Engineer: The target is a PAAR domain-containing protein from Burkholderiaceae: MSKALVCDGDPTTTGGRVIAAVSSMYDGDRRIALDHEMATCTKCPGEHPIQGSGTDMQEDGRSCVLDGDLVLCPCGANHVKAGSSSGCSTV

The starting binder is a nanobody of 116 residues: QLQLVESGGGLVQAGGSLRLSCTASGSTLKMGWFRQGPGKEREFVAVLTGRNGRPYYVDSVKGRFTISRDNAKNTLYLQMNSLKSEDTAVYYCAAVNRGDEPRIYWGKGTRVTVSS

Backbone model:
């Protein structure tokens, strides 16, 4: 099952936001998020790393982040959500 | 079920060093360290990501802490140098299991106390 790519500013399931500042790949005018990039959480202070699962698309050895990927938050419930305007997915 | 066993905590004077270890019982994706100081929420400290093991640190520990991993032993290390009283906390190992439904697993924590 293919999953959509996640970009800078996309929401998380706990009301946080994806912060993608390193990737040189874009979907439109928004950077595509990579493994190691961060997301926030309304239940956990600070920024927390994302576990990117998209091994089929990488930049400098870092997998892309796909819809539903886990954020390493102490709450254990935070996942990224691809935005409604994402035009890309894994193949 | 992934199990994480931490060791290496203790009492140390400010300016001193400690090395924490965390051994995972199975295959993991990301591994990292979090800490919880007195009266504070658990906060991110450091993580190793990807196959190449690129480290990322919270700003307050950059230049003082070094995260590393021995993949053959499934063991994560945190070398803590130039310790400050603000580093006093219970340090928790965290790891994401490899599998169909990745989840975060936590160790029970190891206490680090930095005295003046």
């Amino acid at each position: 099952m293919s999953k959509a790519l996640v970009c800078d500013g996309d929401p998380t399931t706990t009301g946080g936001r994806v912060i993608a500042a390193v990737s040189s790949m874009y979907d439109g005018d928004r950077r595509i998020a990579l493994d190691h990039e961060m997301a926030t959480c309304t239940k956990c202070p600070g920024e927390h790393p994302i576990q990117g699962s998209g091994t089929d698309m990488q930049e400098d050895g870092r997998s892309c982040v796909l819809d539903g990927d886990l954020v390493l938050c102490p709450c254990g419930a935070n996942h990224v959500k691809a935005g409604s305007s994402s035009g890309c997915s894994t193949v | 079920q992934l199990q994480l066993v931490e060791s290496g905590g203790g009492l140390v004077q400010a300016g001193g060093s400690l090395r924490l270890s965390c051994t995972a019982s199975g295959s993991t994706l990301k591994m990292g360290w979090f800490r919880q100081g007195p009266g504070k929420e658990r906060e991110f400290v450091a993580v190793l990501t990807g196959r190449n093991g690129r480290p990322y640190y919270v700003d307050s520990v950059k230049g003082r802490f070094t995260i590393s991993r021995d993949n053959a032993k499934n063991t994560l290390y945190l070398q803590m140098n130039s310790l400050k009283s603000e580093d006093t906390a219970v340090y928790y190992c965290a790891a994401v299991n490899r599998g169909d439904e990745p989840r975060i697993y936590w160790g029970k924590g190891t206490r680090v106390t930095v005295s003046s």

How does it sit on the target?

Analyst: All structures and outcomes here are computed, not measured by experiment. Numbering is sequential along each chain, with no antibody scheme.

The binder's F34, V96, I104 and W106 cover a hydrophobic loop patch formed by target L70, L72 and P74. Binder F44 and V47 rest on target P49, while T49 and Y56 lie against target H36. Binder K30 forms a salt bridge with target D35, and L29 leans on target Q51. Binder R54 hydrogen-bonds to the backbone of target D60, close to the like charge of target R62.

Engineer: What happens to binding when the binder carries Y56R?

Analyst: Predicted binding improves. Arginine keeps the tyrosine's packing against target H36 and M38 and adds a hydrogen bond to the H36 backbone. Binder V47 also comes against H36. A long side chain that packs with its stem and donates a bond at its tip seems to suit this strand. This variant becomes the current lead.

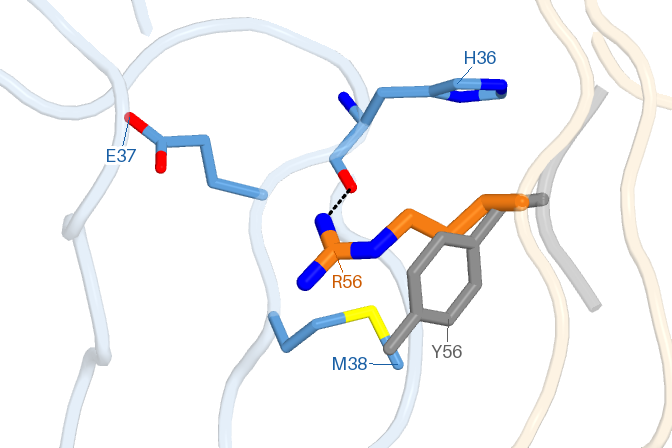
Y56R beside target H36, E37 and M38, with the old side chain gray, the new one orange and target residues blue. In every panel, a dashed line is a polar contact in that particular model; the text follows the consensus of the predictions, so the two can differ.

Engineer: With K30S/T49N, is binding tightened or loosened?

Analyst: Seemingly neither, in the prediction. Serine gives up the lysine's salt bridge to target D35 and its broad packing, but hydrogen-bonds to target H36 and Q51. Binder N49 now bonds to D35, and binder N52 and R54 gain bonds to the target backbone at G61 and D60. Gains may offset losses, and the current lead stays.

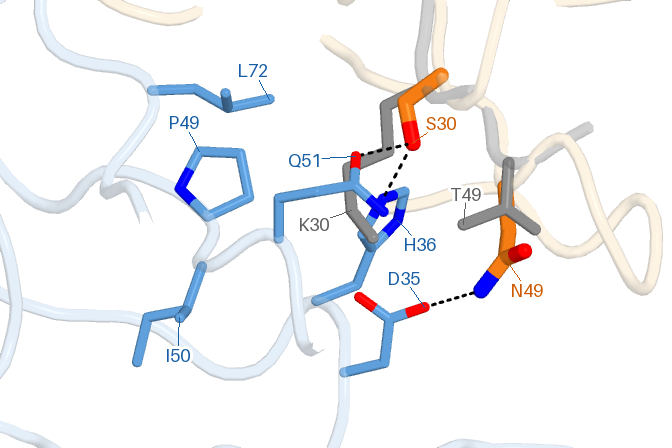
K30S/T49N with target D35, H36, P49, I50, Q51 and L72.

Engineer: Should I expect T49I/R54L to leave binding intact, or change it?

Analyst: Expect a change for the worse. Isoleucine lies against target H36 much as threonine does, but leucine at 54 makes no lasting contact. Target H36 loses hydrogen bonds with binder residues 54 and 30, along with packing from V47. Polar side chains may fit this area better, though neither change can be blamed alone.

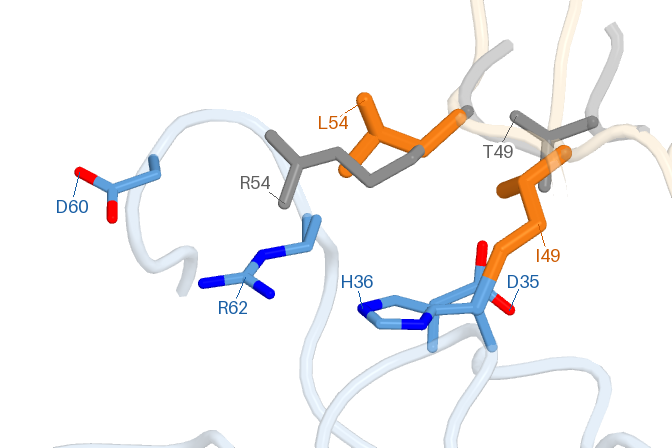
T49I/R54L with target D35, H36, D60 and R62.

Engineer: For the V96N variant, which way does binding move?

Analyst: Sharply downward in the prediction. Valine nestles against target L70 and L72, whereas the asparagine variant cannot be placed reliably on the target. A likely reason is that an amide gives up water on burial and finds no hydrogen-bond partner in leucine side chains.

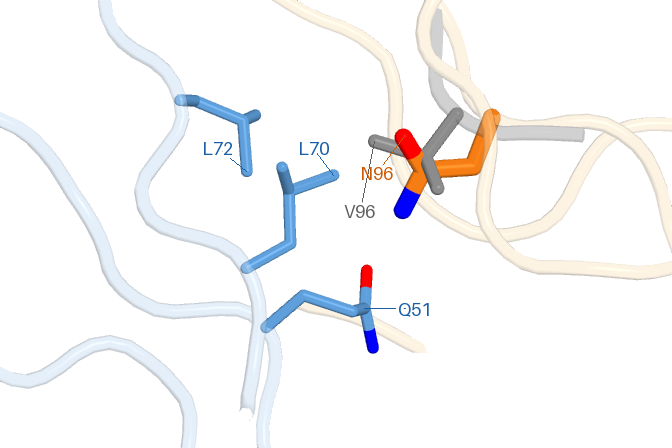
V96N laid onto the current lead's pose, with target Q51, L70 and L72.

Engineer: Does V96W strengthen binding?

Analyst: No, predicted binding gets far weaker, again with no dependable pose. Tryptophan is hydrophobic but much larger than valine. Taken with the asparagine result, this suggests that the space beside target L70 and L72 needs something both nonpolar and compact.

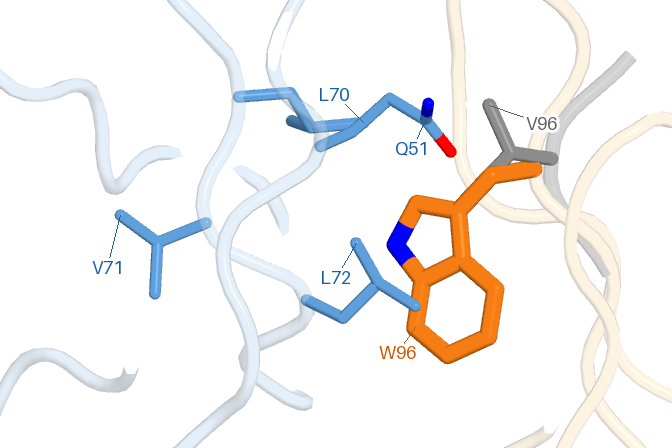
V96W laid onto the current lead's pose, with target Q51, L70, V71 and L72.

Engineer: What happens to affinity when R56T/V96Y is introduced?

Analyst: Predicted affinity falls steeply, and the binder's placement becomes uncertain. The variant removes both the arginine that bonds to target H36 and the valine that meets the target leucines. Another bulky ring at 96 could be enough to explain it, but the part played by R56T is not separated.

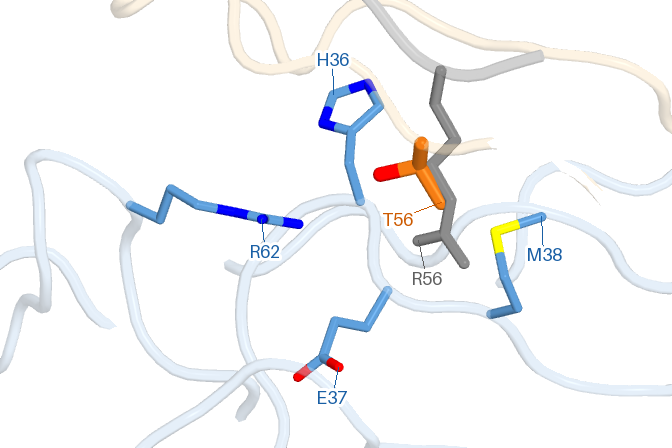
R56T with target H36, E37, M38 and R62.

Engineer: What happens to binding when the binder carries T49Q/P102R?

Analyst: It is predicted to deteriorate greatly. In the current lead, T49 rests on target H36 and P102 only grazes target L70. The variant has no trustworthy bound arrangement to inspect. Glutamine might crowd its neighbours, or losing proline might loosen the binder's loop, but both ideas are conjecture.

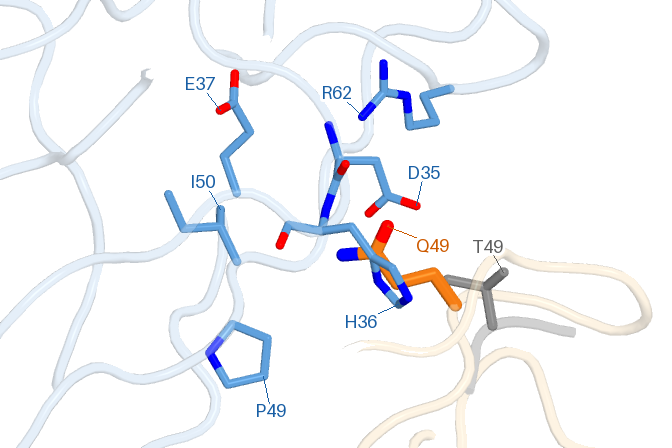
T49Q laid onto the current lead's pose, with target D35, H36, E37, P49, I50 and R62.

Engineer: With V47A, is binding tightened or loosened?

Analyst: Loosened a great deal, by the look of the prediction. Valine spans target H36 and P49, and with alanine no convincing pose emerges. Removing two methyl groups probably leaves a gap against those rings. The current lead still carries only Y56R.

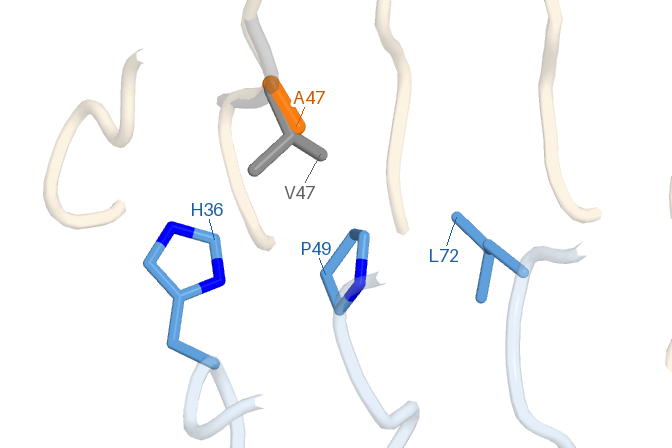
V47A laid onto the current lead's pose, with target H36, P49 and L72.

Engineer: Should I expect T49N/G50V to leave binding intact, or change it?

Analyst: Expect a change for the better. Position 49 trades packing on target H36 for a hydrogen bond to target D35, whose carboxylate is a natural partner for an amide. Binder N52 and R54 gain bonds to the target backbone at G61 and D60.

Position 50 makes no persistent target contact as glycine or valine. Valine might stiffen the binder's loop, but its effect is not isolated. Both changes join the current lead.

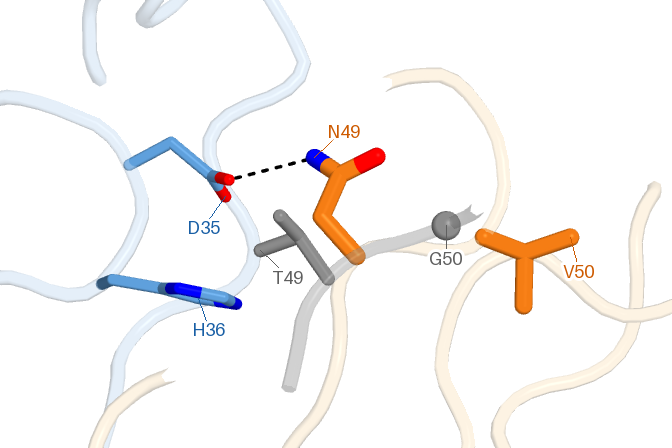
T49N/G50V with target D35 and H36.

Engineer: For the V47T/R51N variant, what is the direction of any change in binding?

Analyst: Downward: modelled binding deteriorates greatly. Threonine still touches target P49 but replaces packing on target H36 with a hydrogen bond. Binder R51 only skims target Q58, G61 and S63, and asparagine there holds no contact. Binder K30 also loses a bond to target Q51, and I104 loses contact with target C73. Alongside V47A, this suggests that 47 needs valine's full nonpolar surface, although R51N may contribute.

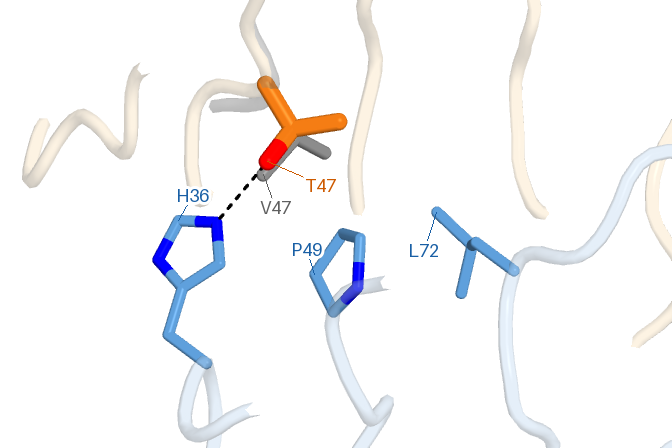
V47T with target H36, P49 and L72.

Engineer: Does K30S/N52T strengthen binding?

Analyst: Yes, it is predicted to. Serine keeps hydrogen bonds to target H36 and Q51 while giving up the salt bridge to target D35. Position 52 loses its bond to the backbone of target G61, and binder R51 takes that role. Binder V96 gains packing on target Q51, though R56 and I104 lose some of theirs.

The contacts alone do not clearly explain the gain. Binder N49 may make lysine dispensable by bonding to D35, yet K30S/T49N comes out level, so serine cannot take sole credit. Both changes enter the current lead.

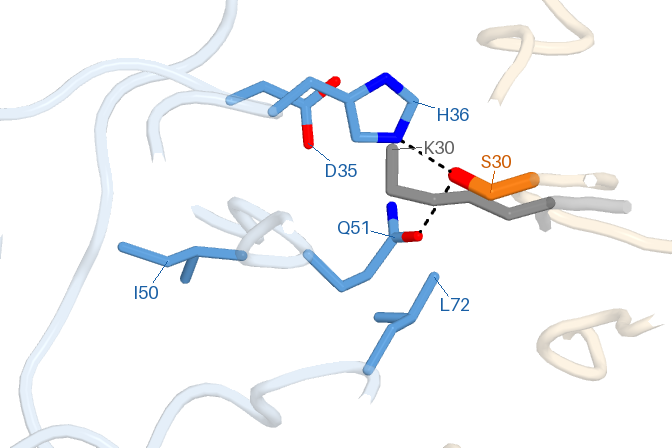
K30S with target D35, H36, I50, Q51 and L72.

Engineer: What happens to affinity when L29R is introduced?

Analyst: Computed affinity falls. Arginine lies against target Q51 just as leucine does, and binder I104 even regains contact with target L70, so the contacts do not account for the decline. L29 stays.

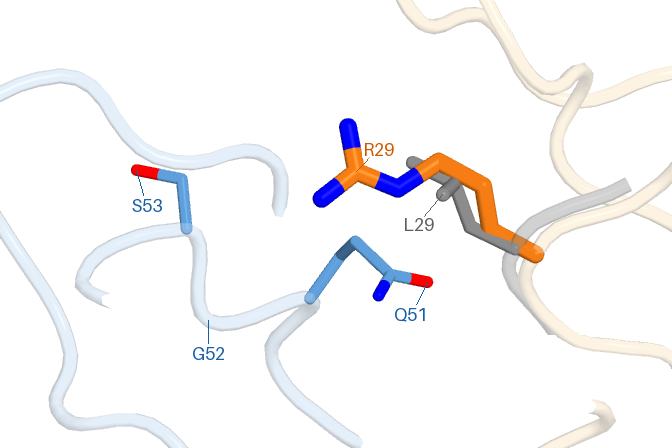
L29R with target Q51, G52 and S53.

Engineer: What happens to binding when the binder carries S30Q?

Analyst: It is expected to deteriorate severely. Serine bonds to target H36 and Q51, while the glutamine variant has no reliable placement. Length alone is an unlikely cause, since lysine fits here in earlier designs. Glutamine may offer neither serine's short bonding geometry nor lysine's charge to pair with target D35.

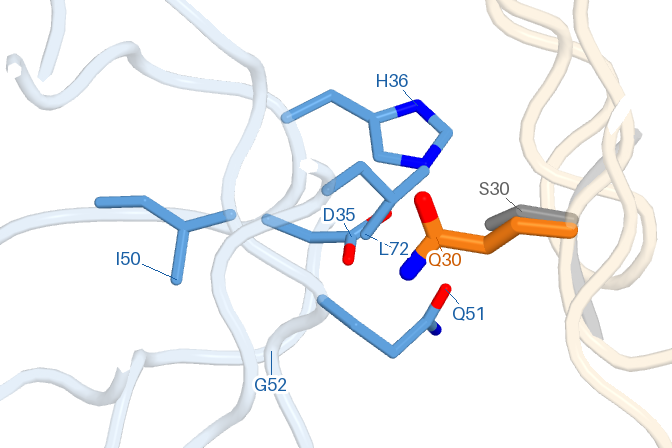
S30Q laid onto the current lead's pose, with target D35, H36, I50, Q51, G52 and L72.

Engineer: With R54Y, is binding tightened or loosened?

Analyst: Loosened, going by the prediction. Tyrosine removes the like-charge pairing with target R62, keeps packing against it and hydrogen-bonds to it, while its backbone bonds to target H36. However, arginine's bond to the backbone of target D60 disappears. That hold on the target loop may matter more than the new contacts.

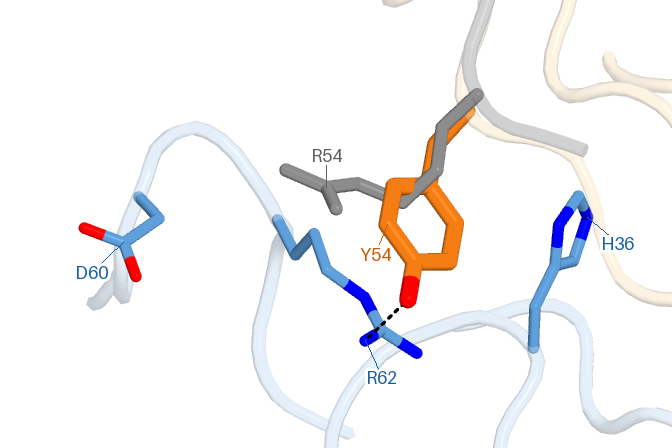
R54Y with target H36, D60 and R62.

Engineer: Should I expect R54Y/R98D to leave binding intact, or change it?

Analyst: Expect it to worsen. Tyrosine again exchanges the bond to target D60 for bonds to target H36 and R62. Position 98 has no lasting target contact with either charge. Binder R51 also loses its bond to target G61, and V96 its packing on target Q51. R54Y could account for the decline, and the charge reversal does not rescue it.

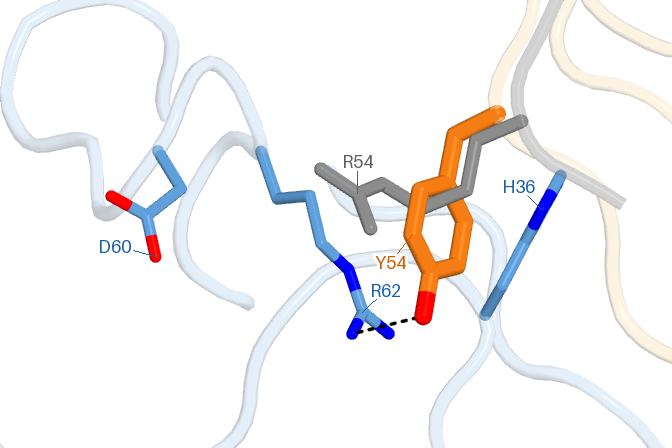
R54Y, from the R54Y/R98D variant, with target H36, D60 and R62.

Engineer: For the R54Y/R103T variant, which way does binding move?

Analyst: Downward: predicted binding deteriorates. Tyrosine makes the same exchange, and position 103 only brushes target L70 as either residue. Binder R51 gains a hydrogen bond to target S63, apparently too little to compensate. The current lead keeps R54 and R103.

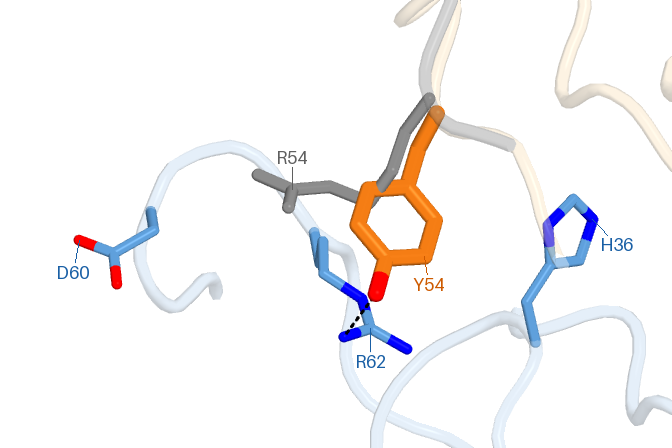
R54Y, from the R54Y/R103T variant, with target H36, D60 and R62.

Engineer: Which design comes out best overall?

Analyst: The one carrying K30S/T49N/G50V/N52T/Y56R. It is predicted to bind far better than the start, and its interface is modelled with confidence. Its sequence is: QLQLVESGGGLVQAGGSLRLSCTASGSTLSMGWFRQGPGKEREFVAVLNVRTGRPRYVDSVKGRFTISRDNAKNTLYLQMNSLKSEDTAVYYCAAVNRGDEPRIYWGKGTRVTVSS

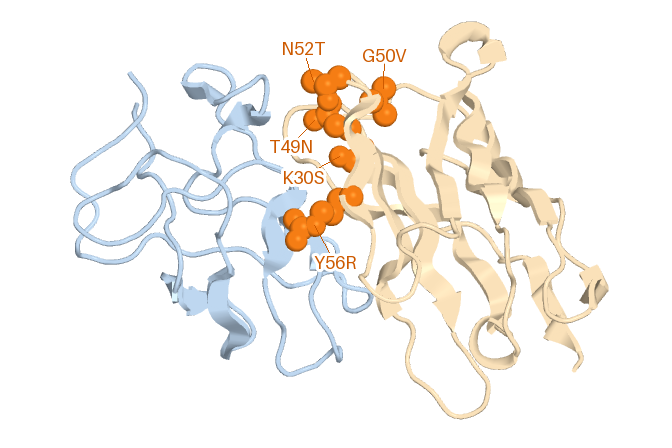
The whole final complex, with the target pale blue, the binder pale orange and the side chains that differ from the start as orange spheres.

Engineer: What does this target want from a binder?

Analyst: The predictions favor a closely fitted nonpolar core. Binder V47 sits on target H36 and P49, and binder V96 on target Q51, L70 and L72. Every variant replacing either valine fares far worse. Binder F34, F44, I104 and W106 supply the surrounding packing, though no variant tests them, and leucine is preferred to arginine at 29.

Beside that core, they favor polar side chains with the right reach: binder S30 for target H36 and Q51, binder N49 for target D35, and binder arginines at 51, 54 and 56 for the target backbone at G61, D60 and H36. Of the changes carried forward, only Y56R shows its benefit alone; the others come in pairs.

The predictions argue against shrinking binder position 47 and, less certainly, making it polar. They also disfavor a polar or bulky residue at 96, glutamine at 30, and replacing R54 merely because it lies near a positive charge on the target.